The target is a SpoVT-AbrB domain-containing protein from Eubacteriales.

Target sequence: MNEIIGLPVLVSERHRIVINRSFRDLLNIPETGSVQVIINRNRLQVFPDVVELKGGVRKDISAGRFNLPMEWVRANGVEVGDYVFLIAAEDCILVCPSIKFSTFSQEGQL

Starting nanobody, numbered sequentially along the chain: QVQLVESGGGLVQTGDSLRLSCAASGRRALGYAMGWFRQAPGKERELVAAIKVISRKTYYADFAKGRFTISRDNAKNMLYLRMSSLKPEDTAVYYCAASLDITGNLRPEDYDYWGQGTQVTVSS

Backbone model:
Amino acid sequence: MNEIIGLPVLVSERHRIVINRSFRDLLNIPETGSVQVIINRNRLQVFPDVVELKGGVRKDISAGRFNLPMEWVRANGVEVGDYVFLIAAEDCILVCPSIKFSTFSQEGQL
Amino acid sequence: QVQLVESGGGLVQTGDSLRLSCAASGRRALGYAMGWFRQAPGKERELVAAIKVISRKTYYADFAKGRFTISRDNAKNMLYLRMSSLKPEDTAVYYCAASLDITGNLRPEDYDYWGQGTQVTVSS
């Protein structure tokens, strides 16, 4: 069984996250410019903006930081002050939510 | 709009080498994957080689392994296919193609943009 340990990053105001320099360097993602993002189930895929991707949404990146798509934020219950996890994949950065949360709370309420 | 223009085809002899080039127009003309396909008369279009633009990972059809090399020049927005040890059965029209889809990059139907093709003819 392989375990993958994601890099935790803080979700800051306006639902922004920073992609650390080492992950940006692996994929040639600029500190300032743009990325393309694709929502795939509960993960967000972040690609360098070198070509137009089918289903890609362009997001500005500045100081290594970009705004998470609100559709993904709402679907995964991600709040400012939460952590999400980054995993460097072959062609993209995966952004994975931390899941333990309001969903269990709602199921327990009567 | 993406435009792909192949060049470098021609008539060569068995055992020769040839380099095909594909110019992609525009700064954003590179797809998620680019590939070379070929079609001989009476046959279906088949993959020769493909490359993922971001990771640079390459894939080759069995007949191409060890003989053909796909490569890309990011600065010039160019795709290449170097073919060596050419055989008469390599005679075909060769097409450059690009896919914007992050899935399925090995079949012709997975590709969104195609060049017009360049003829390669290998004589005995």

All structures and outcomes here are computed predictions, and none comes from an experiment.

Per the model, Ser55Arg in the binder probably lowers affinity by a wide margin. Ser55, in CDR2, rests against target Glu90 and hydrogen-bonds to target Asp91 through both backbone and side chain. Arginine reaches target Leu26 and Leu27 and bonds to the Glu90 backbone, but both bonds to Asp91 disappear. The serine's close fit seems to matter more than a positive charge beside these acids. The starting sequence remains the working design.

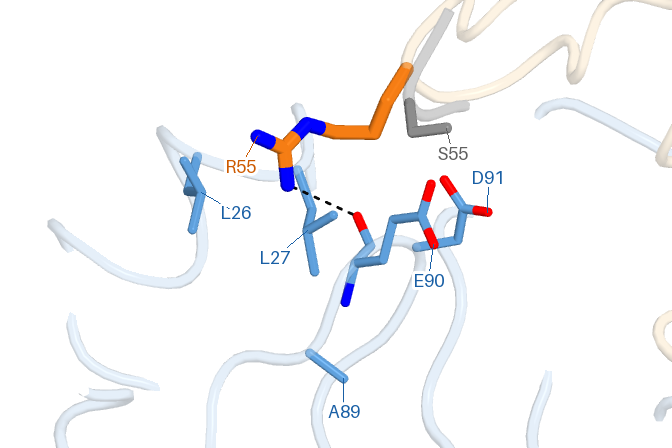
Ser55Arg near target Leu26, Leu27, Glu90 and Asp91, with the old side chain gray, the new one orange and target residues blue. Here and below, any dashes link polar atoms that lie close in one sampled model; only those that persist from model to model count as bonds in the text.

With Leu30Asn in CDR1, predicted binding improves. The leucine has no stable contact, whereas asparagine lies against target Val51 and forms a backbone-to-backbone hydrogen bond with target Glu52. Asparagine tolerates backbone angles that leucine disfavors, which may let the loop make this pairing. Although binder Lys52 loses its salt bridge to target Asp91, this variant becomes the working design.

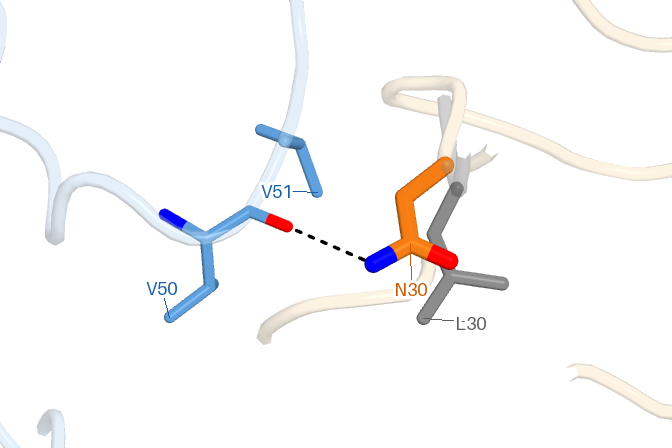
Leu30Asn beside target Val50 and Val51.

Once Ile54Arg is made in CDR2, the predicted interaction is severely undermined. The isoleucine nestles against target Pro48, Val51 and Asp91, but with arginine the binder cannot be placed reliably. A long, charged side chain probably suits this partly nonpolar patch poorly, so Ile54 stays.

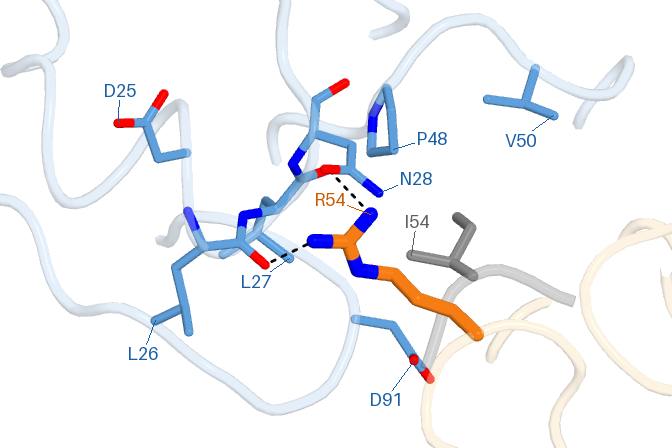
Ile54Arg with target residues including Leu27, Pro48, Val50 and Asp91.

Adding Thr103Asp to the working design leaves its modelled grip on the target about the same. Neither residue at this CDR3 position makes a lasting contact, so the new charge has no evident partner to attract or repel. The mutation is not adopted.

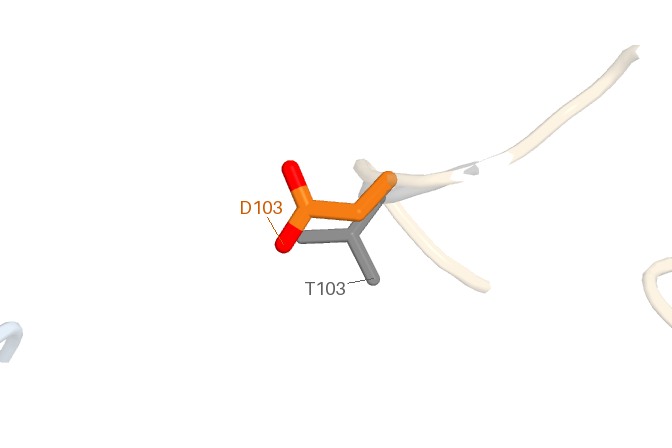
Thr103Asp, with no target residue near enough to be drawn.

In the Asp112Thr variant, binding is predicted to be about as strong as in the working design. Asp112, in CDR3, forms a salt bridge with target Lys54, which the short, neutral threonine gives up. The bridge apparently adds little, as is common for ion pairs exposed to water. The working design is unchanged.

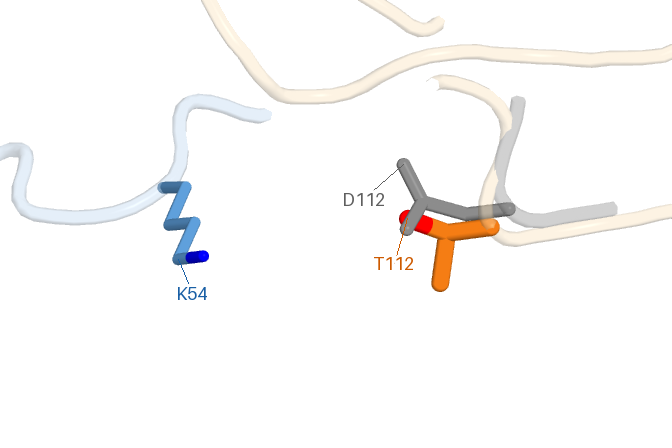
Asp112Thr and target Lys54.

Versus the working design, Ser55Tyr is expected to bind far worse. The serine's two hydrogen bonds to target Asp91 give way to a complex with no dependable arrangement. Tyrosine also has a hydroxyl, but carries it at the end of a large ring. Taken with the arginine result, this suggests that the position needs a small residue, and Ser55 is retained.

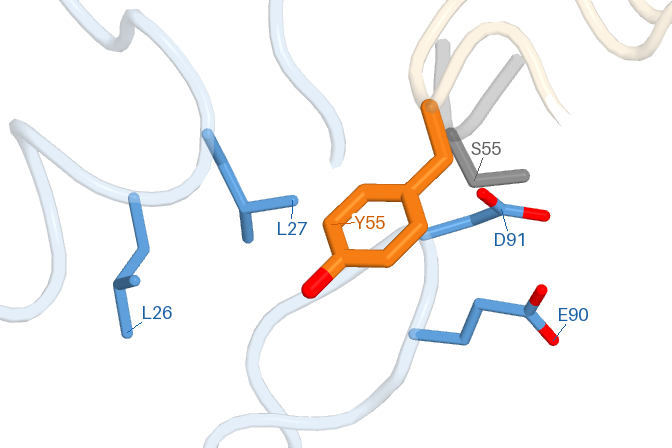
Ser55Tyr beside target Leu26, Leu27, Glu90 and Asp91.

The model suggests that Asn30Ile lowers affinity. The contact with target Val51 and the backbone bond to target Glu52 both vanish, and the return of the salt bridge from binder Lys52 to target Asp91 does not compensate. Isoleucine thus behaves like the original leucine, supporting the idea that asparagine helps shape CDR1. Asn30 stays.

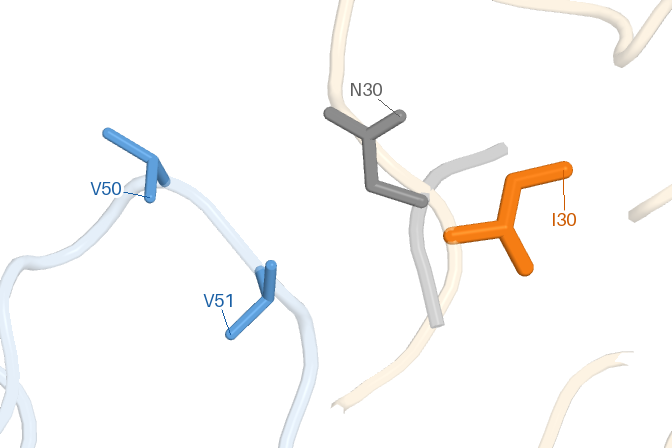
Asn30Ile next to target Val50 and Val51.

With Tyr32Phe, Val53Leu, Lys57Arg and Asp112Ser together, computed binding worsens sharply, and the variant is dropped. In the working design, binder Tyr32 touches target Leu53 and hydrogen-bonds to target Asp91. Binder Val53 meets target Val51, while binder Lys57 and Asp112 pair with target Glu90 and Lys54, respectively. The variant has no reliable placement. Removal of the tyrosine hydroxyl is a plausible cause, but it is not tested separately.

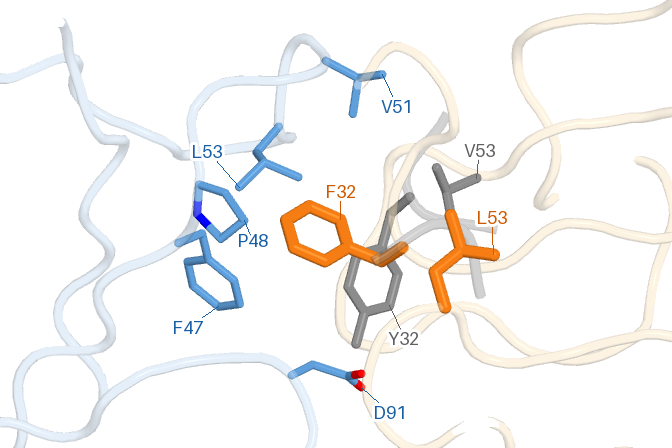
Tyr32Phe and Val53Leu among target Phe47, Pro48, Val51, Leu53 and Asp91.

After Arg56Glu in CDR2, the predicted interaction is essentially preserved. Neither side chain engages the target steadily, which probably explains why a charge reversal is tolerated right next to the sensitive binder Ser55. The working design keeps its arginine.

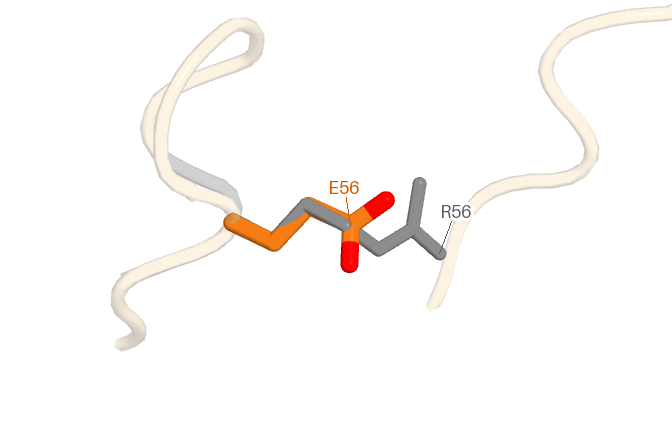
Arg56Glu, with no target residue close enough to appear.

Introducing Tyr32Pro into CDR1 greatly loosens the modelled grip, and it is not kept. Proline touches target Val51 and Leu53 but cannot supply the tyrosine's hydrogen bond to target Asp91. Binder Lys52 also loses a salt bridge to target Glu90, and binder Ile102 trades its contact with target Ile38 for one with Asp91. Losing the ring and hydroxyl, perhaps along with a change in loop shape, appears to disturb the wider interface.

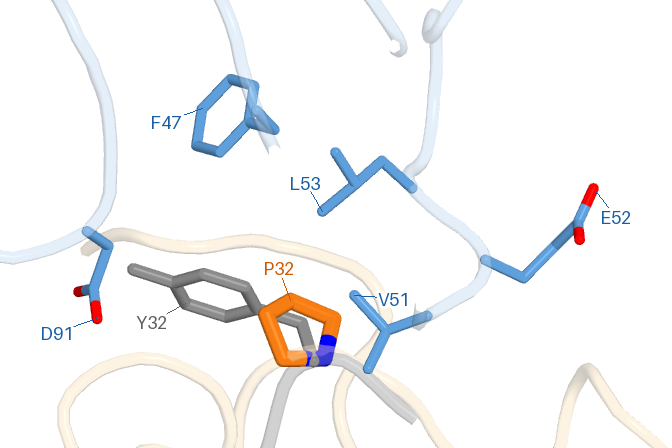
Tyr32Pro near target Phe47, Val51, Glu52, Leu53 and Asp91.

In the variant carrying Tyr32Arg, Leu100Asn, Asp101Glu and Asp112Thr, predicted binding is far weaker, so the working design stands. Besides Tyr32, this set replaces CDR3 Leu100, which lies along target Glu52 and Lys54 and pairs with the Lys54 backbone. Binder Asp101 only grazes that lysine. The new contacts are too uncertain to read. Since Asp112Thr alone is tolerated, suspicion falls mainly on positions 32 and 100, though neither change is isolated.

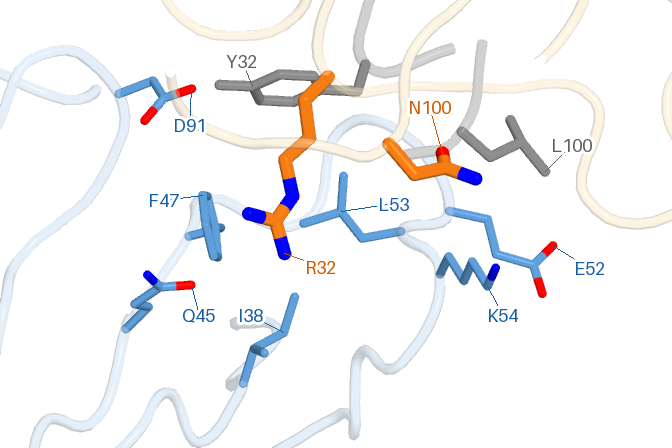
Tyr32Arg and Leu100Asn with target residues including Phe47, Glu52, Leu53, Lys54 and Asp91.

Compared with the working design, the combination of Arg28Glu, Asn30Pro, Lys57Arg and Leu100Phe is predicted to bind much worse and is set aside. The model finds no convincing way to dock it. Glutamate puts a negative charge where binder Arg28 touches target Glu52, and proline lacks the backbone NH that Asn30 can offer. Either could hurt, as could the larger residues facing target Glu90 and Lys54.

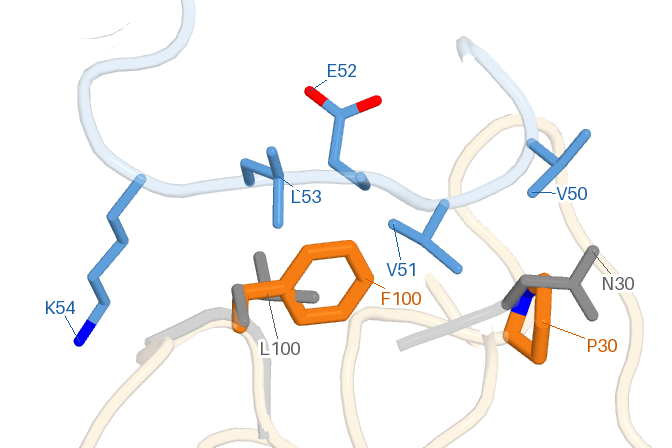
Leu100Phe and Asn30Pro, laid onto the earlier design's pose, along target Val50 to Lys54.

According to the model, Lys52Arg, Lys57Arg, Leu100Pro and Ile102Pro together probably cause a large loss of affinity. Both binder lysines form salt bridges with target Glu90, and Ile102 covers target Ile38 and Phe47. The variant's placement is uncertain. Arginine preserves the charges, whereas two prolines could distort CDR3 and disrupt its backbone pairing with target Lys54, making them the likelier cause. None of the four is kept.

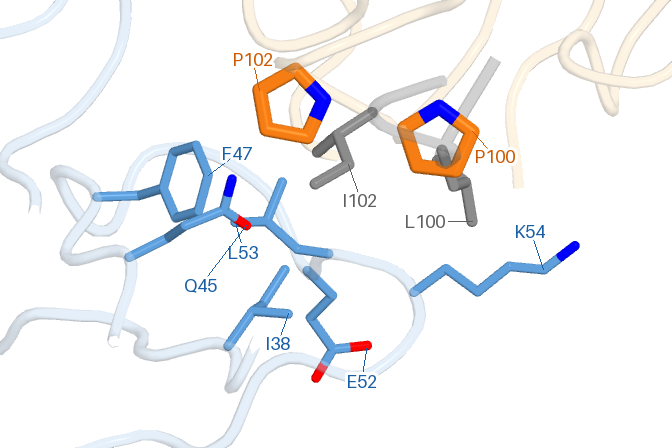
Ile102Pro and Leu100Pro near target Ile38, Gln45, Phe47 and Glu52 to Lys54.

With Arg56Glu, Ser99Gly, Ile102Val and Thr103Asp combined, predicted binding improves, and all four enter the working design. Valine keeps the isoleucine's nonpolar contacts with target Ile38 and Phe47, while the other three positions make no stable contact before or after. Binder Arg28 gains a contact with target Val51, and binder Lys52 loses its bridge to target Glu90. Arg56Glu and Thr103Asp each do little alone, so glycine or valine may help CDR3 settle, but the contacts do not establish the source of the gain.

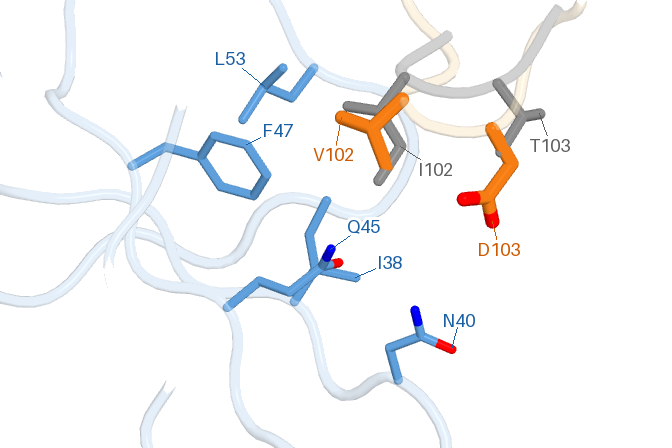
Ile102Val and Thr103Asp near target Ile38, Asn40, Gln45, Phe47 and Leu53.

Once Arg28Leu, Asn30Asp, Ser55Thr and Tyr59Ala are made, the computed interaction is badly weakened, and they are discarded. Binder Arg28 now forms salt bridges with target Asp49 and Glu52, which leucine cannot do. Aspartate at position 30 adds negative charge near the same acids, and threonine may crowd the Ser55 site, while binder Tyr59 only brushes target Glu90. With no trustworthy structure for the variant, these explanations remain tentative.

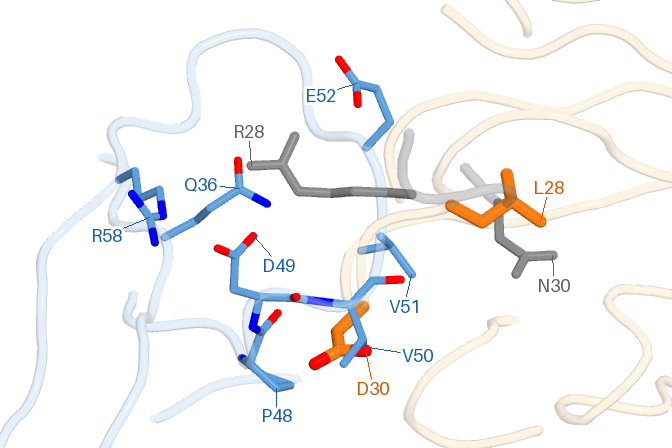
Arg28Leu and Asn30Asp, overlaid on the earlier design's pose, beside target Pro48 to Glu52 and Arg58.

Placing Asn30Leu, Gly99Ser, Val102Ile and Asp103Thr in the working design greatly loosens its predicted grip, and they are rejected. These reversions restore the starting sequence except for Glu56. Position 30 loses its backbone bond to target Glu52, while binder Arg28 loses its bridge to Glu52 and sits near the like-charged target Arg58. Binder Lys52 regains its bridge to target Asp91, and the three CDR3 positions show no contact changes. The CDR1 losses fit the earlier results at position 30, although the CDR3 reversions may contribute too.

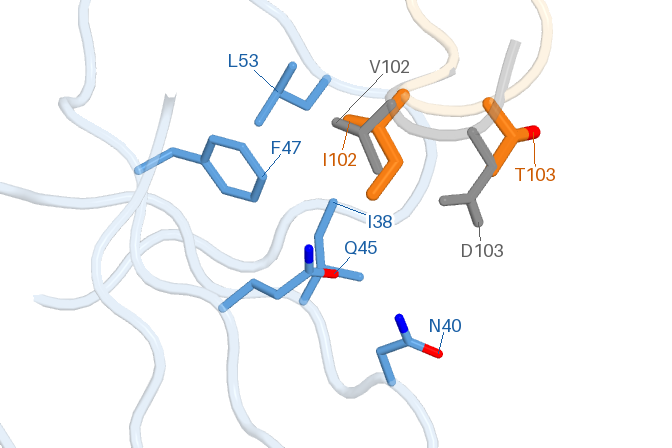
Val102Ile and Asp103Thr near target Ile38, Asn40, Gln45, Phe47 and Leu53.

In the variant with Gly31Arg, Tyr32Phe, Ser55Asp and Asp101Pro, binding is expected to be far weaker, and the working design is retained. No well-defined complex emerges. The mutations remove both binder hydroxyls that bond to target Asp91 and set an aspartate beside target Glu90 and Asp91, where repulsion is likely. Binder Gly31 and Asp101 make only glancing contacts, but added bulk or rigidity there could also play a part.

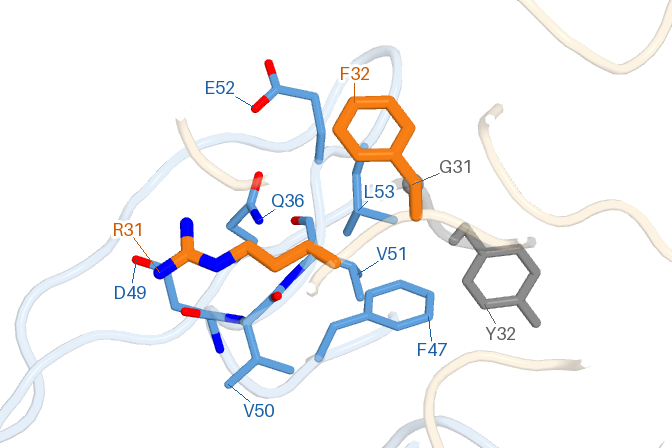
Tyr32Phe and Gly31Arg, superimposed on the earlier design's pose, near target Phe47 and Asp49 to Leu53.

Versus the current working design, Asp112Thr is predicted to bind about equally well. The salt bridge to target Lys54 is again lost, but this time binder Asp101 takes it over. Binder Lys52 also pairs with target Glu90, while binder Val102 slips away from target Ile38. These shifts seem to balance, and Asp112 stays.

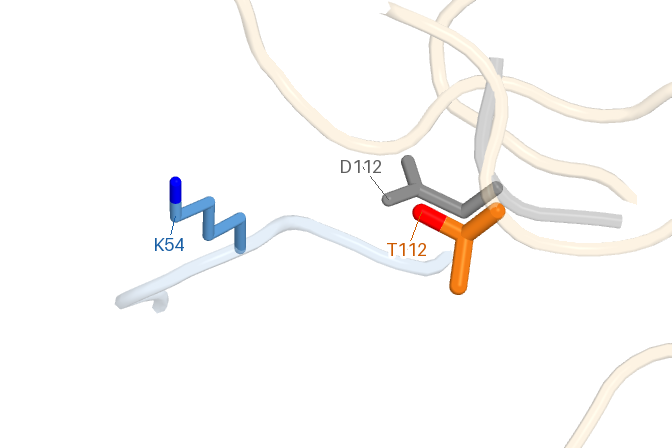
Asp112Thr in the updated design, with target Lys54.

Per the model, Ser55Asn, Leu100Phe, Asp101Tyr and Asp112Glu together probably lower affinity greatly, and they are not adopted. Asparagine only skims target Glu90 and Asp91, losing both of the serine's hydrogen bonds. Phenylalanine keeps the backbone bond to target Lys54 but loses contact with target Leu53. Tyrosine leans on Lys54, and glutamate fails to bridge to it. Elsewhere, binder Asn30 loses its bond to target Glu52, binder Ile54 leaves Asp91, and binder Arg28 nears target Arg58. New salt bridges from binder Lys52 to Glu90 and Asp91 do not offset this. The damage fits the sensitivity of position 55 but cannot be assigned to one mutation.

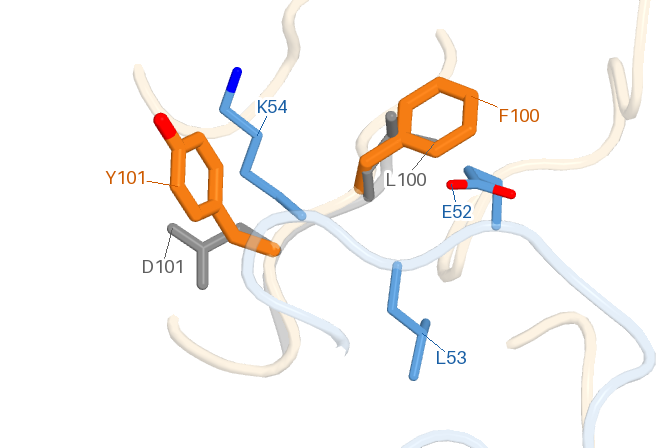
Leu100Phe and Asp101Tyr beside target Glu52, Leu53 and Lys54.

The best design overall carries Leu30Asn, Arg56Glu, Ser99Gly, Ile102Val and Thr103Asp. It is predicted to bind far better than the start, and its interface is modelled with confidence.

Final sequence: QVQLVESGGGLVQTGDSLRLSCAASGRRANGYAMGWFRQAPGKERELVAAIKVISEKTYYADFAKGRFTISRDNAKNMLYLRMSSLKPEDTAVYYCAAGLDVDGNLRPEDYDYWGQGTQVTVSS

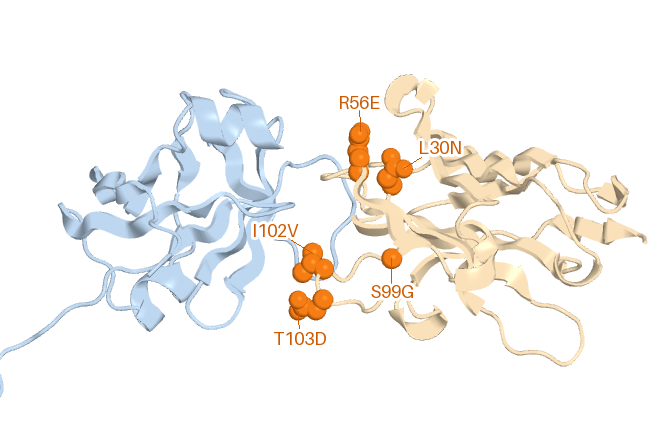
The whole final complex, with the target pale blue, the binder pale orange and side chains that differ from the start as orange spheres.

The predictions favor a binder that holds two target loops, Pro48 to Lys54 and Glu90 to Asp91. Around target Asp91, they favor a small hydroxyl residue at binder position 55, tyrosine at 32 and a compact hydrophobic residue at 54. Along the other loop, asparagine at binder position 30 supports backbone pairing with target Glu52, and binder Leu100 pairs with the backbone of target Lys54. Binder Arg28 complements target Asp49 and Glu52, binder Val53 meets target Val51, binder Lys57 pairs with target Glu90, and valine or isoleucine at 102 covers target Ile38 and Phe47. Positions 28, 53, 57, 100 and 102 are changed only in combinations, so their requirements are less certain.

The predictions disfavor bulky residues at binder position 55, arginine at 54, proline at 32, and leucine or isoleucine at 30. They tolerate acidic residues at 56 and 103 and the loss of the Asp112 salt bridge. Extra salt bridges from binder Lys52 do not rescue weaker variants, so preserving the close hydrogen bonds to target Asp91 and the backbone pairing appears more valuable than adding opposite charges.